# Reshaping a minibinder for an HxlR family regulator

Our target was an HxlR family transcriptional regulator from Streptomyces.

Target sequence: MDTGFDLREHGGVDVFLRDCPTRAVLELIASKWTMLVLVALEDGRPMRFAELRRRLDGVTPKVLTSTLRALEREGLLTRSVYPTVPPRVEYRLTGLGREVGGLLQSITDWSQANITAIQSARHDFDERAARTAEDAVDPVRPTEERFTRPG

Starting binder: GLTEEDIERIVREIDELDGYEAIDMLQDIIEQVPDPRKRREFIEKQTAAFRMFLAATSPRALRRFRRELRRVVREVLEYLRRAQGQ

Backbone model:
């Protein structure tokens, strides 16, 4: 196994190598709030910080700002400041950001289309787990009951 | 409704944001003010605070901005609390 590590492969991109630089990008875009920001901005329309906060139900301002900073750092979105009265601050995806936003939109579409099947599988799993726990507390009837009690 | 503890939590949350985001959140709070005359008053204070932020080139200037930001956010929230009967 150790002989499989080539220093020249270390500079190439291969998501299945632990040192691949794309893994950090994948970790970023796979997080819930990052994914939702990218999807919210996917259509190319700029949004204010407060608009994003309202659209992403449940996000705190602190989590949103750190998410936006991370995306800006990776070149997936830009911030624009307009010196109006009152002032206006907008966020918009870059071309690269829109490409990944489109991919993530497909993932969210899949999730929404399949949620019933996923919930049914979870229900079935939980029902089996409860039955197993119930059997452990109240085990299968003793053999004596099956033999009409020999005495 | 808003409690004093809620107001101080929101002030802290906004103060921790980048100045641009903080001003945008303050605008969102000001937009909830129903009285147009009071809303204009708060916008003027918001604009003055934003100008302090844009002009800030030193840590002292940023501390002045942060102090003013907290004051204005608290003022708007206190006004909203009183308008809601809290």
């Amino acid at each position: 196994m150790d002989t499989g590590f080539d220093l020249r492969e270390h500079g190439g991109v291969d998501v299945f190598l632990r040192d691949c630089p794309t893994r950090a990008v994948l970790e970023l875009i796979a997080s819930k709030w990052t994914m939702l920001v990218l999807v919210a901005l996917e259509d190319g329309r700029p949004m204010r910080f407060a608009e994003l906060r309202r659209r992403l139900d449940g996000v705190t301002p602190k989590v949103l700002t750190s998410t936006l900073r991370a995306l800006e750092r990776e070149g997936l979105l830009t911030r624009s400041v307009y010196p109006t009265v009152p002032p206006r601050v907008e966020y918009r995806l870059t071309g690269l950001g829109r490409e990944v936003g489109g991919l993530l939109q497909s993932i969210t579409d899949w999730s929404q289309a399949n949620i019933t099947a996923i919930q049914s599988a979870r229900h079935d799993f939980d029902e089996r787990a409860a039955r197993t726990a119930e059997d452990a507390v109240d085990p299968v009837r003793p053999t004596e009951e099956r033999f009409t009690r020999p005495g | 409704g808003l409690t004093e503890e809620d107001i101080e939590r929101i002030v802290r949350e906004i103060d921790e944001l980048d100045g641009y985001e903080a001003i945008d959140m303050l605008q969102d709070i000001i937009e909830q003010v129903p009285d147009p005359r009071k809303r204009r008053e708060f916008i003027e204070k918001q604009t003055a605070a934003f100008r302090m932020f844009l002009a800030a080139t030193s840590p002292r200037a940023l501390r002045r901005f942060r102090r003013e930001l907290r004051r204005v956010v608290r003022e708007v929230l206190e006004y909203l609390r009183r308008a809601q009967g809290q």

Nothing here was measured: the structures were computed, and each substitution's effect was inferred from the predicted interface.

## Step 1: Q27L

We began with Q27L, in the binder's second helix, and it was predicted to be helpful. Leucine lay against the target's R48 and P86, just as glutamine had, but perhaps its nonpolar tip better suited the proline ring. Elsewhere, the binder's D24 and Q46 gained hydrogen bonds to the target backbone at V89 and P87, respectively. This design became the parent, the one we built on.

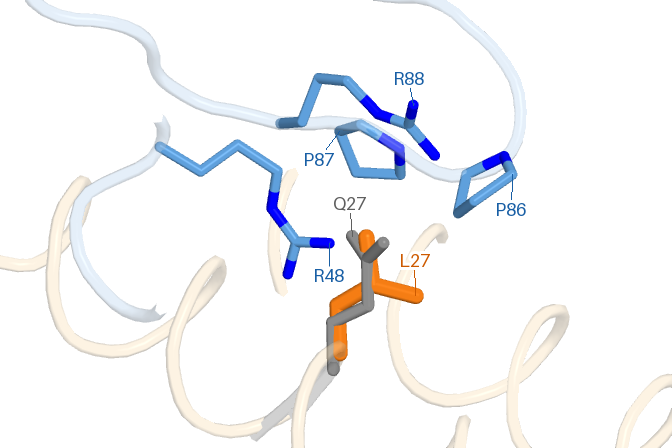
Q27L beside target R48 and P86, with the old side chain gray, the new one orange and target residues blue. Only one of the repeated predictions is pictured each time, with dashes for its possible hydrogen bonds; only those that persist from model to model count as bonds in the text.

## Step 2: L17A/Y20F/D24T

Next came L17A/Y20F/D24T, expected to be a much weaker binder. Consider what the parent had: L17 touched the target's F49 and P61, Y20 covered its R79, V81 and V89, and D24 paired with its R48 while hydrogen bonding to its backbone. The variant could not be placed reliably. Losing the aspartate was a plausible cause, though the three substitutions could not be separated.

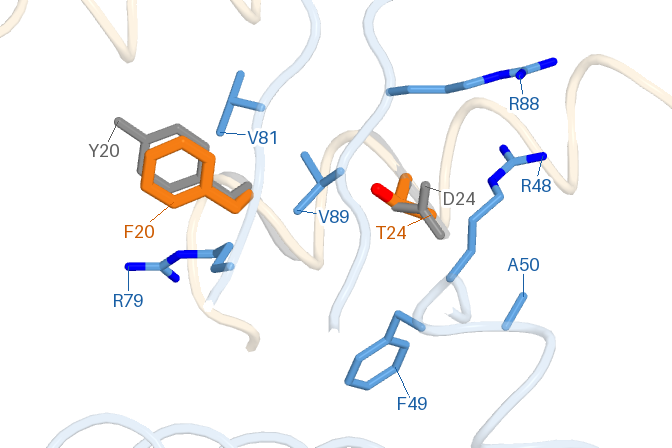
D24T and Y20F near target R48, F49, R79 and V89.

## Step 3: I43L

What about something subtler? I43L, in the third helix, was predicted to be harmful. Both isomers touched the target's P86, but the binder's I23 lost its packing against target P87, and D24 its bond to target V89. Moving the side chain's branch may have shifted how the helices sat.

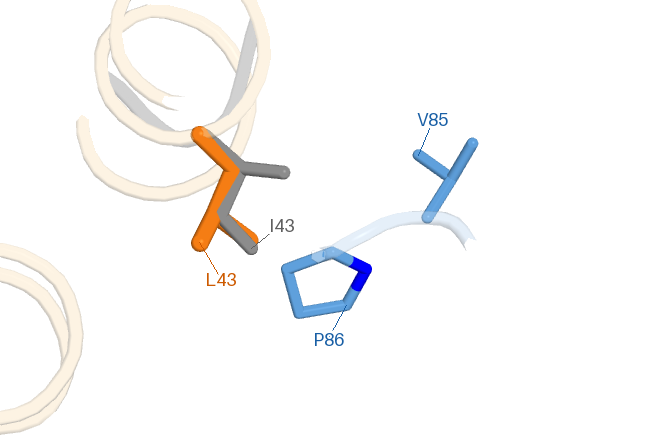
I43L beside target V85 and P86.

## Step 4: D18N/E21G/Q46M

With D18N/E21G/Q46M, the prediction was a far weaker binder. In the parent, D18 and E21 each formed salt bridges with the target's R69 and R79; asparagine and glycine merely grazed the surface. Methionine reached target P86 and P87 but lacked glutamine's hydrogen bond to the backbone. Leaving the arginines without these acidic partners probably contributed.

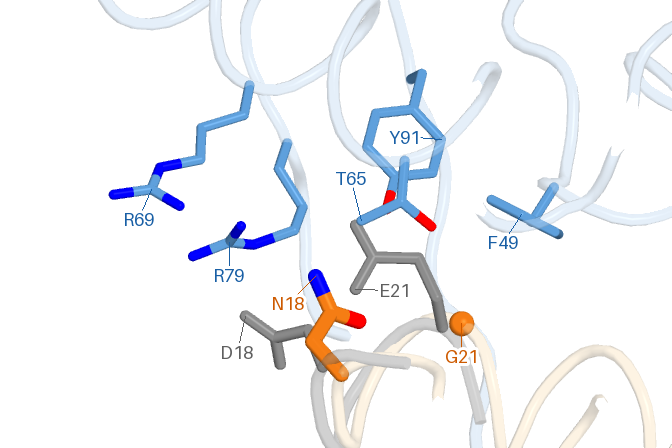
E21G and D18N near target F49, T65, R69 and R79.

## Step 5: D24V

D24V, on its own, was predicted to be very harmful. This second-helix aspartate had formed a salt bridge with the target's R48 and hydrogen bonds to its backbone at F49, A50 and V89. A valine side chain could supply neither, which likely explained why no convincing bound arrangement emerged.

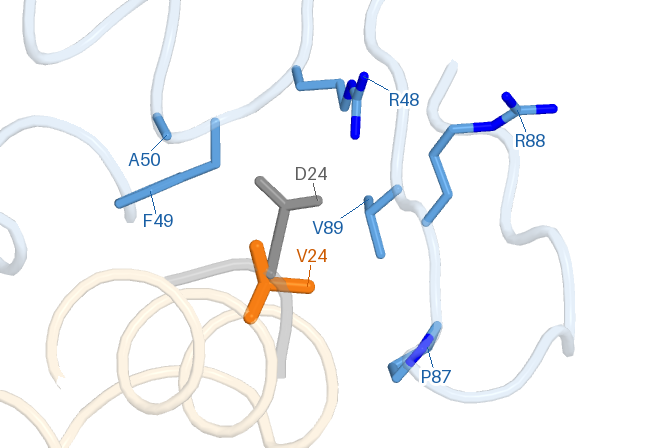
D24V among target R48, F49, A50 and V89.

## Step 6: Q46W

Back on the third helix, Q46W was expected to make a much weaker binder. Tryptophan lay against the target's P86 and P87, but glutamine's hydrogen bond to the P87 backbone vanished, as did the salt bridge from binder E21 to target R79. Covering the prolines apparently did not repay those polar losses.

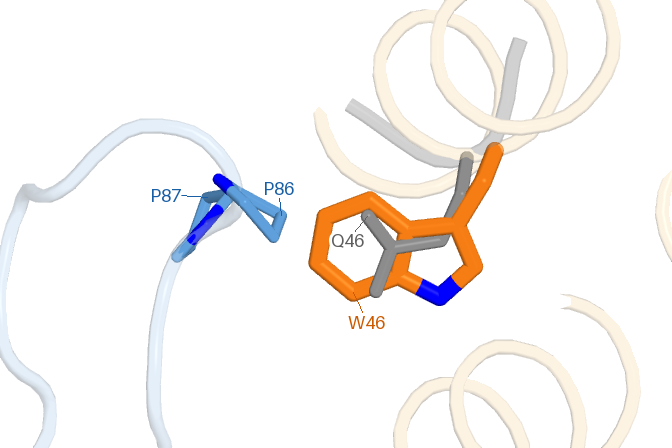
Q46W beside target P86 and P87.

## Step 7: E31R

Then came a charge reversal in the second helix, E31R, predicted to be harmful. Glutamate had paired with the target's R48; arginine put a second positive charge there, presumably repelling it. Farther away, binder D18 lost its salt bridge to target R79.

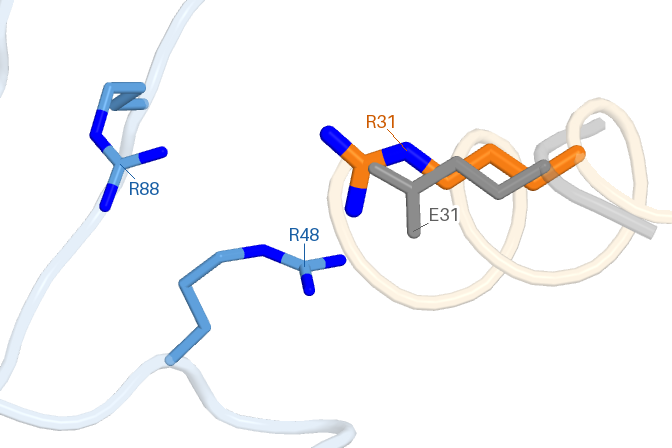
E31R near target R48 and R88.

## Step 8: L27I/E31L/I43L

A weaker binder was also expected from L27I/E31L/I43L. Binder position 27 moved from the target's R48 and P86 to its P87, and neither new leucine held a lasting contact, so E31's salt bridge was gone. I43L had already been unfavorable alone, leaving the others' share uncertain.

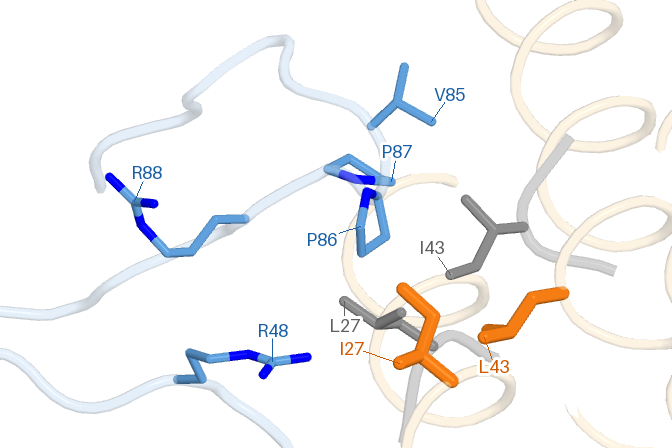
L27I and I43L near target R48, P86 and P87.

## Step 9: L27Q/A61D/E68R

L27Q/A61D/E68R was predicted to be harmful. Binder positions 61 and 68, in the fourth helix, made no stable contact with the target before or after. The restored glutamine still touched target R48 and P86, but D24's bond to target V89 disappeared. Undoing our first step seemed the simplest explanation, although the altered charges might have mattered too.

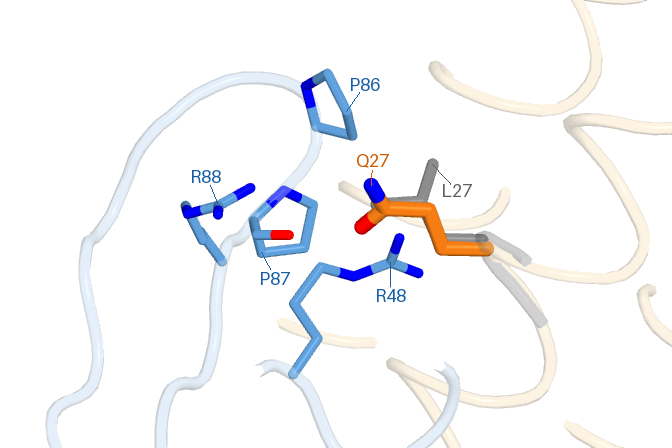
L27Q beside target R48 and P86.

## Step 10: L17V/M25Q

The pair L17V/M25Q was expected to give a stronger binder. Valine, in the loop before the second helix, kept leucine's contacts with target F49 and P61 and added T65. Methionine had rested on target F49, A50 and R53; glutamine kept F49 and hydrogen bonded to R53, which also gained a salt bridge from binder E13.

Either a snugger loop or a polar partner for that arginine could have helped. D24's bond to target V89 was lost here too, so it was evidently dispensable. This design became the parent.

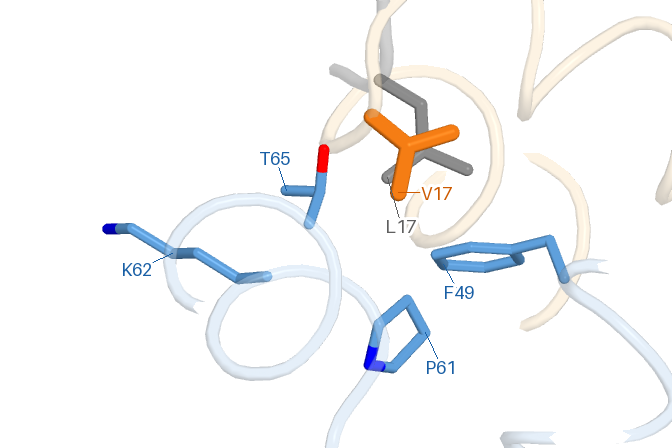
L17V near target F49, P61 and T65.

## Step 11: I23K

I23K, in the second helix, was predicted to be severely harmful. Isoleucine only brushed the target's P87 in this parent, yet with lysine the binder found no dependable placement. That faint contact did not explain the result. Perhaps isoleucine supported the binder's own fold, or a positive charge was unwelcome near the target's arginines.

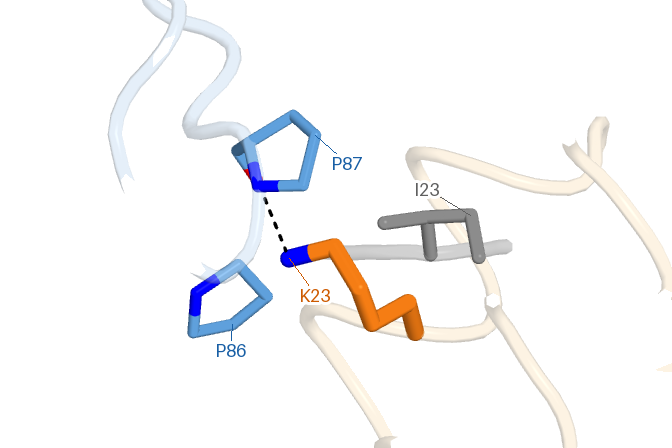
I23K beside target P86 and P87.

## Step 12: E13W/L27Y/T47Q

For E13W/L27Y/T47Q, the expectation was a much weaker binder. The parent's E13 had paired with target R53, its L27 had touched target R48 and P86, and its T47 had met target P87. All three replacements were larger, so crowding was conceivable, but the modelled complex was too uncertain to tell us.

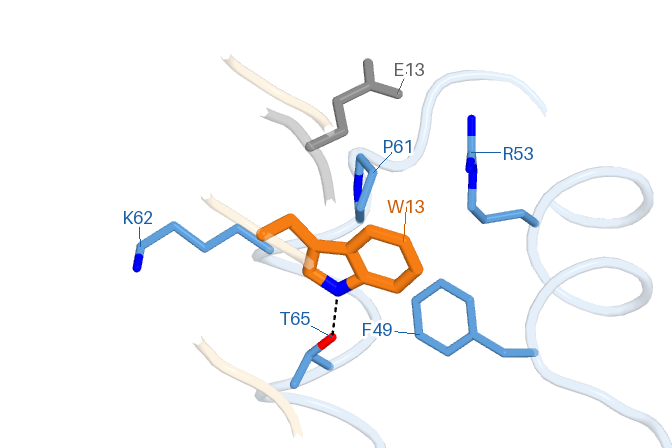
E13W near target R53, P61 and K62.

## Step 13: A48R

A48R, in the binder's third helix, was predicted to be harmless, leaving binding about the same. Neither side chain engaged the target consistently, which probably explained the tolerance, although binder D24 lost a backbone hydrogen bond to the target's own R48. The substitution was not kept.

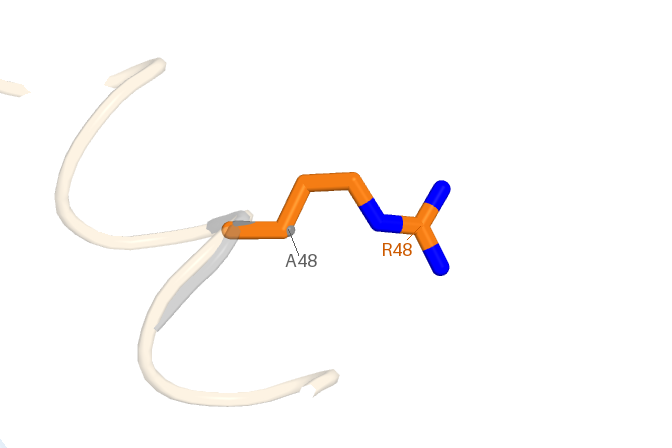
Binder substitution A48R, with no target residue close enough to draw.

## Step 14: V17A/E31D/T47V

V17A/E31D/T47V was expected to be a far weaker binder. Where V17 had nestled against target F49, P61 and T65, alanine scarcely reached P61. Binder D31 preserved the salt bridge to target R48, while position 47 slid from target P87 to V85. Lost packing in the loop was a reasonable suspect, but alanine was never tried there alone.

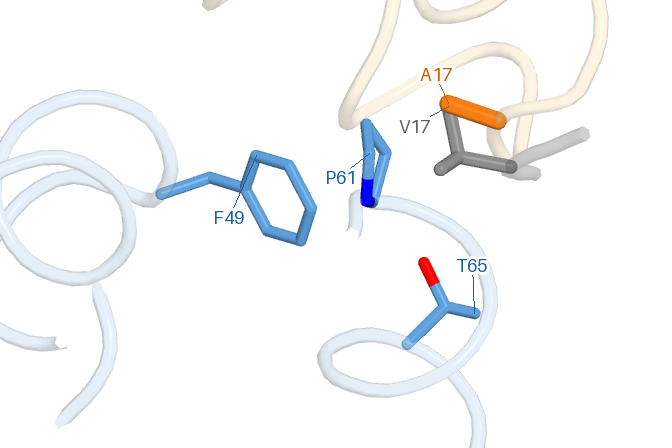
V17A near target F49, P61 and T65.

## Step 15: E21F/Q25D/D28W

Along the second helix, E21F/Q25D/D28W was predicted to be very harmful. The parent's E21 had formed salt bridges with target R69 and R79 and hydrogen bonds with T65 and Y91. Its Q25 had bonded to target R53, and its D28 had paired with target R54. No trustworthy complex emerged, plausibly because aromatic rings could not stand in for two well-placed acids.

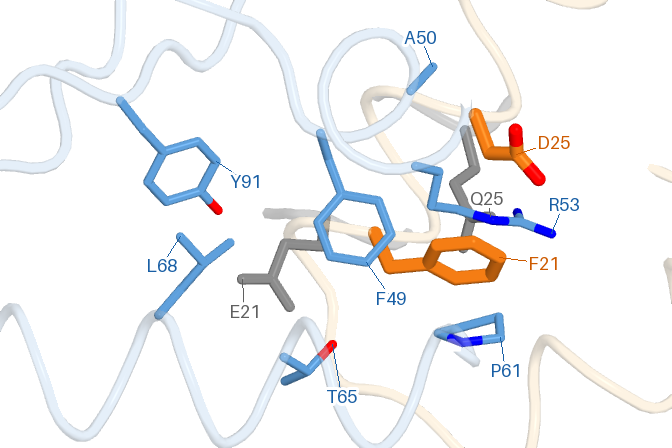
E21F and Q25D among target F49, R53, T65 and Y91.

## Step 16: Y20W/Q25Y/Q46Y

Y20W/Q25Y/Q46Y was expected to be a stronger binder, and it was kept. Tryptophan covered the same target residues as tyrosine had: R79, V81 and V89. Binder Y25 retained the hydrogen bond to target R53 and exchanged packing on F49 for R53 and P61. Binder Q46 had by now only touched target P87; tyrosine spanned P86 and P87 and hydrogen bonded to the P87 backbone, a bond that tryptophan and methionine had not made.

Broader rings with suitable polar groups may have outweighed the loss of salt bridges from binder E13 and D18 to target R53 and R79, but no single substitution could take the credit.

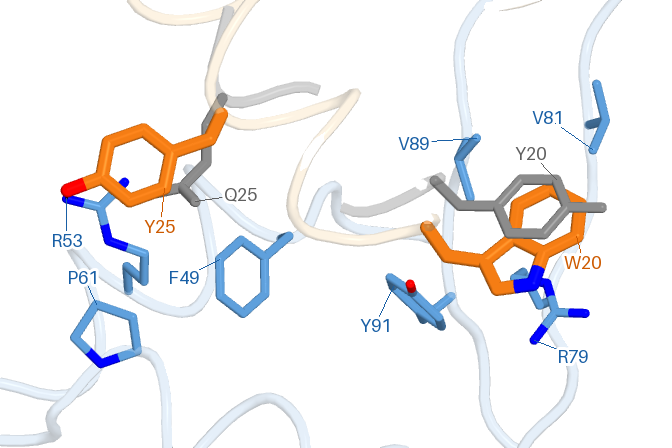
Y20W and Q25Y near target R53, P61, R79, V81 and V89.

## What the predictions favored

The best design came from step 16. It carried L17V/Y20W/M25Y/Q27L/Q46Y relative to the start and was expected to be a far stronger binder, with a confidently modelled interface.

Final binder: GLTEEDIERIVREIDEVDGWEAIDYLLDIIEQVPDPRKRREFIEKYTAAFRMFLAATSPRALRRFRRELRRVVREVLEYLRRAQGQ

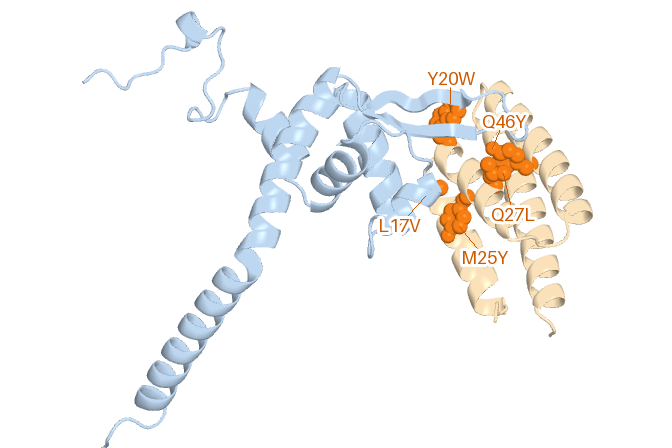
The final complex, with the target pale blue, the binder pale orange and side chains that differ from the start as orange spheres.

So what did this target want? The predictions favored acids facing its arginines: binder D24 and E31 at target R48, D18 and E21 at target R69, and D28 at target R54. Single substitutions supported D24 and E31; the others changed only in combinations.

Around those charges, they favored valine at binder position 17, aromatic rings at 20 and 25, and L27, I43 and a hydrogen-bonding tyrosine at 46 against the target's P86 and P87. They argued against removing the acids, putting positive charge at binder positions 23 or 31, or shrinking 17 to alanine. Even close relatives of favored side chains, leucine at 43 and tryptophan at 46, were predicted to weaken binding.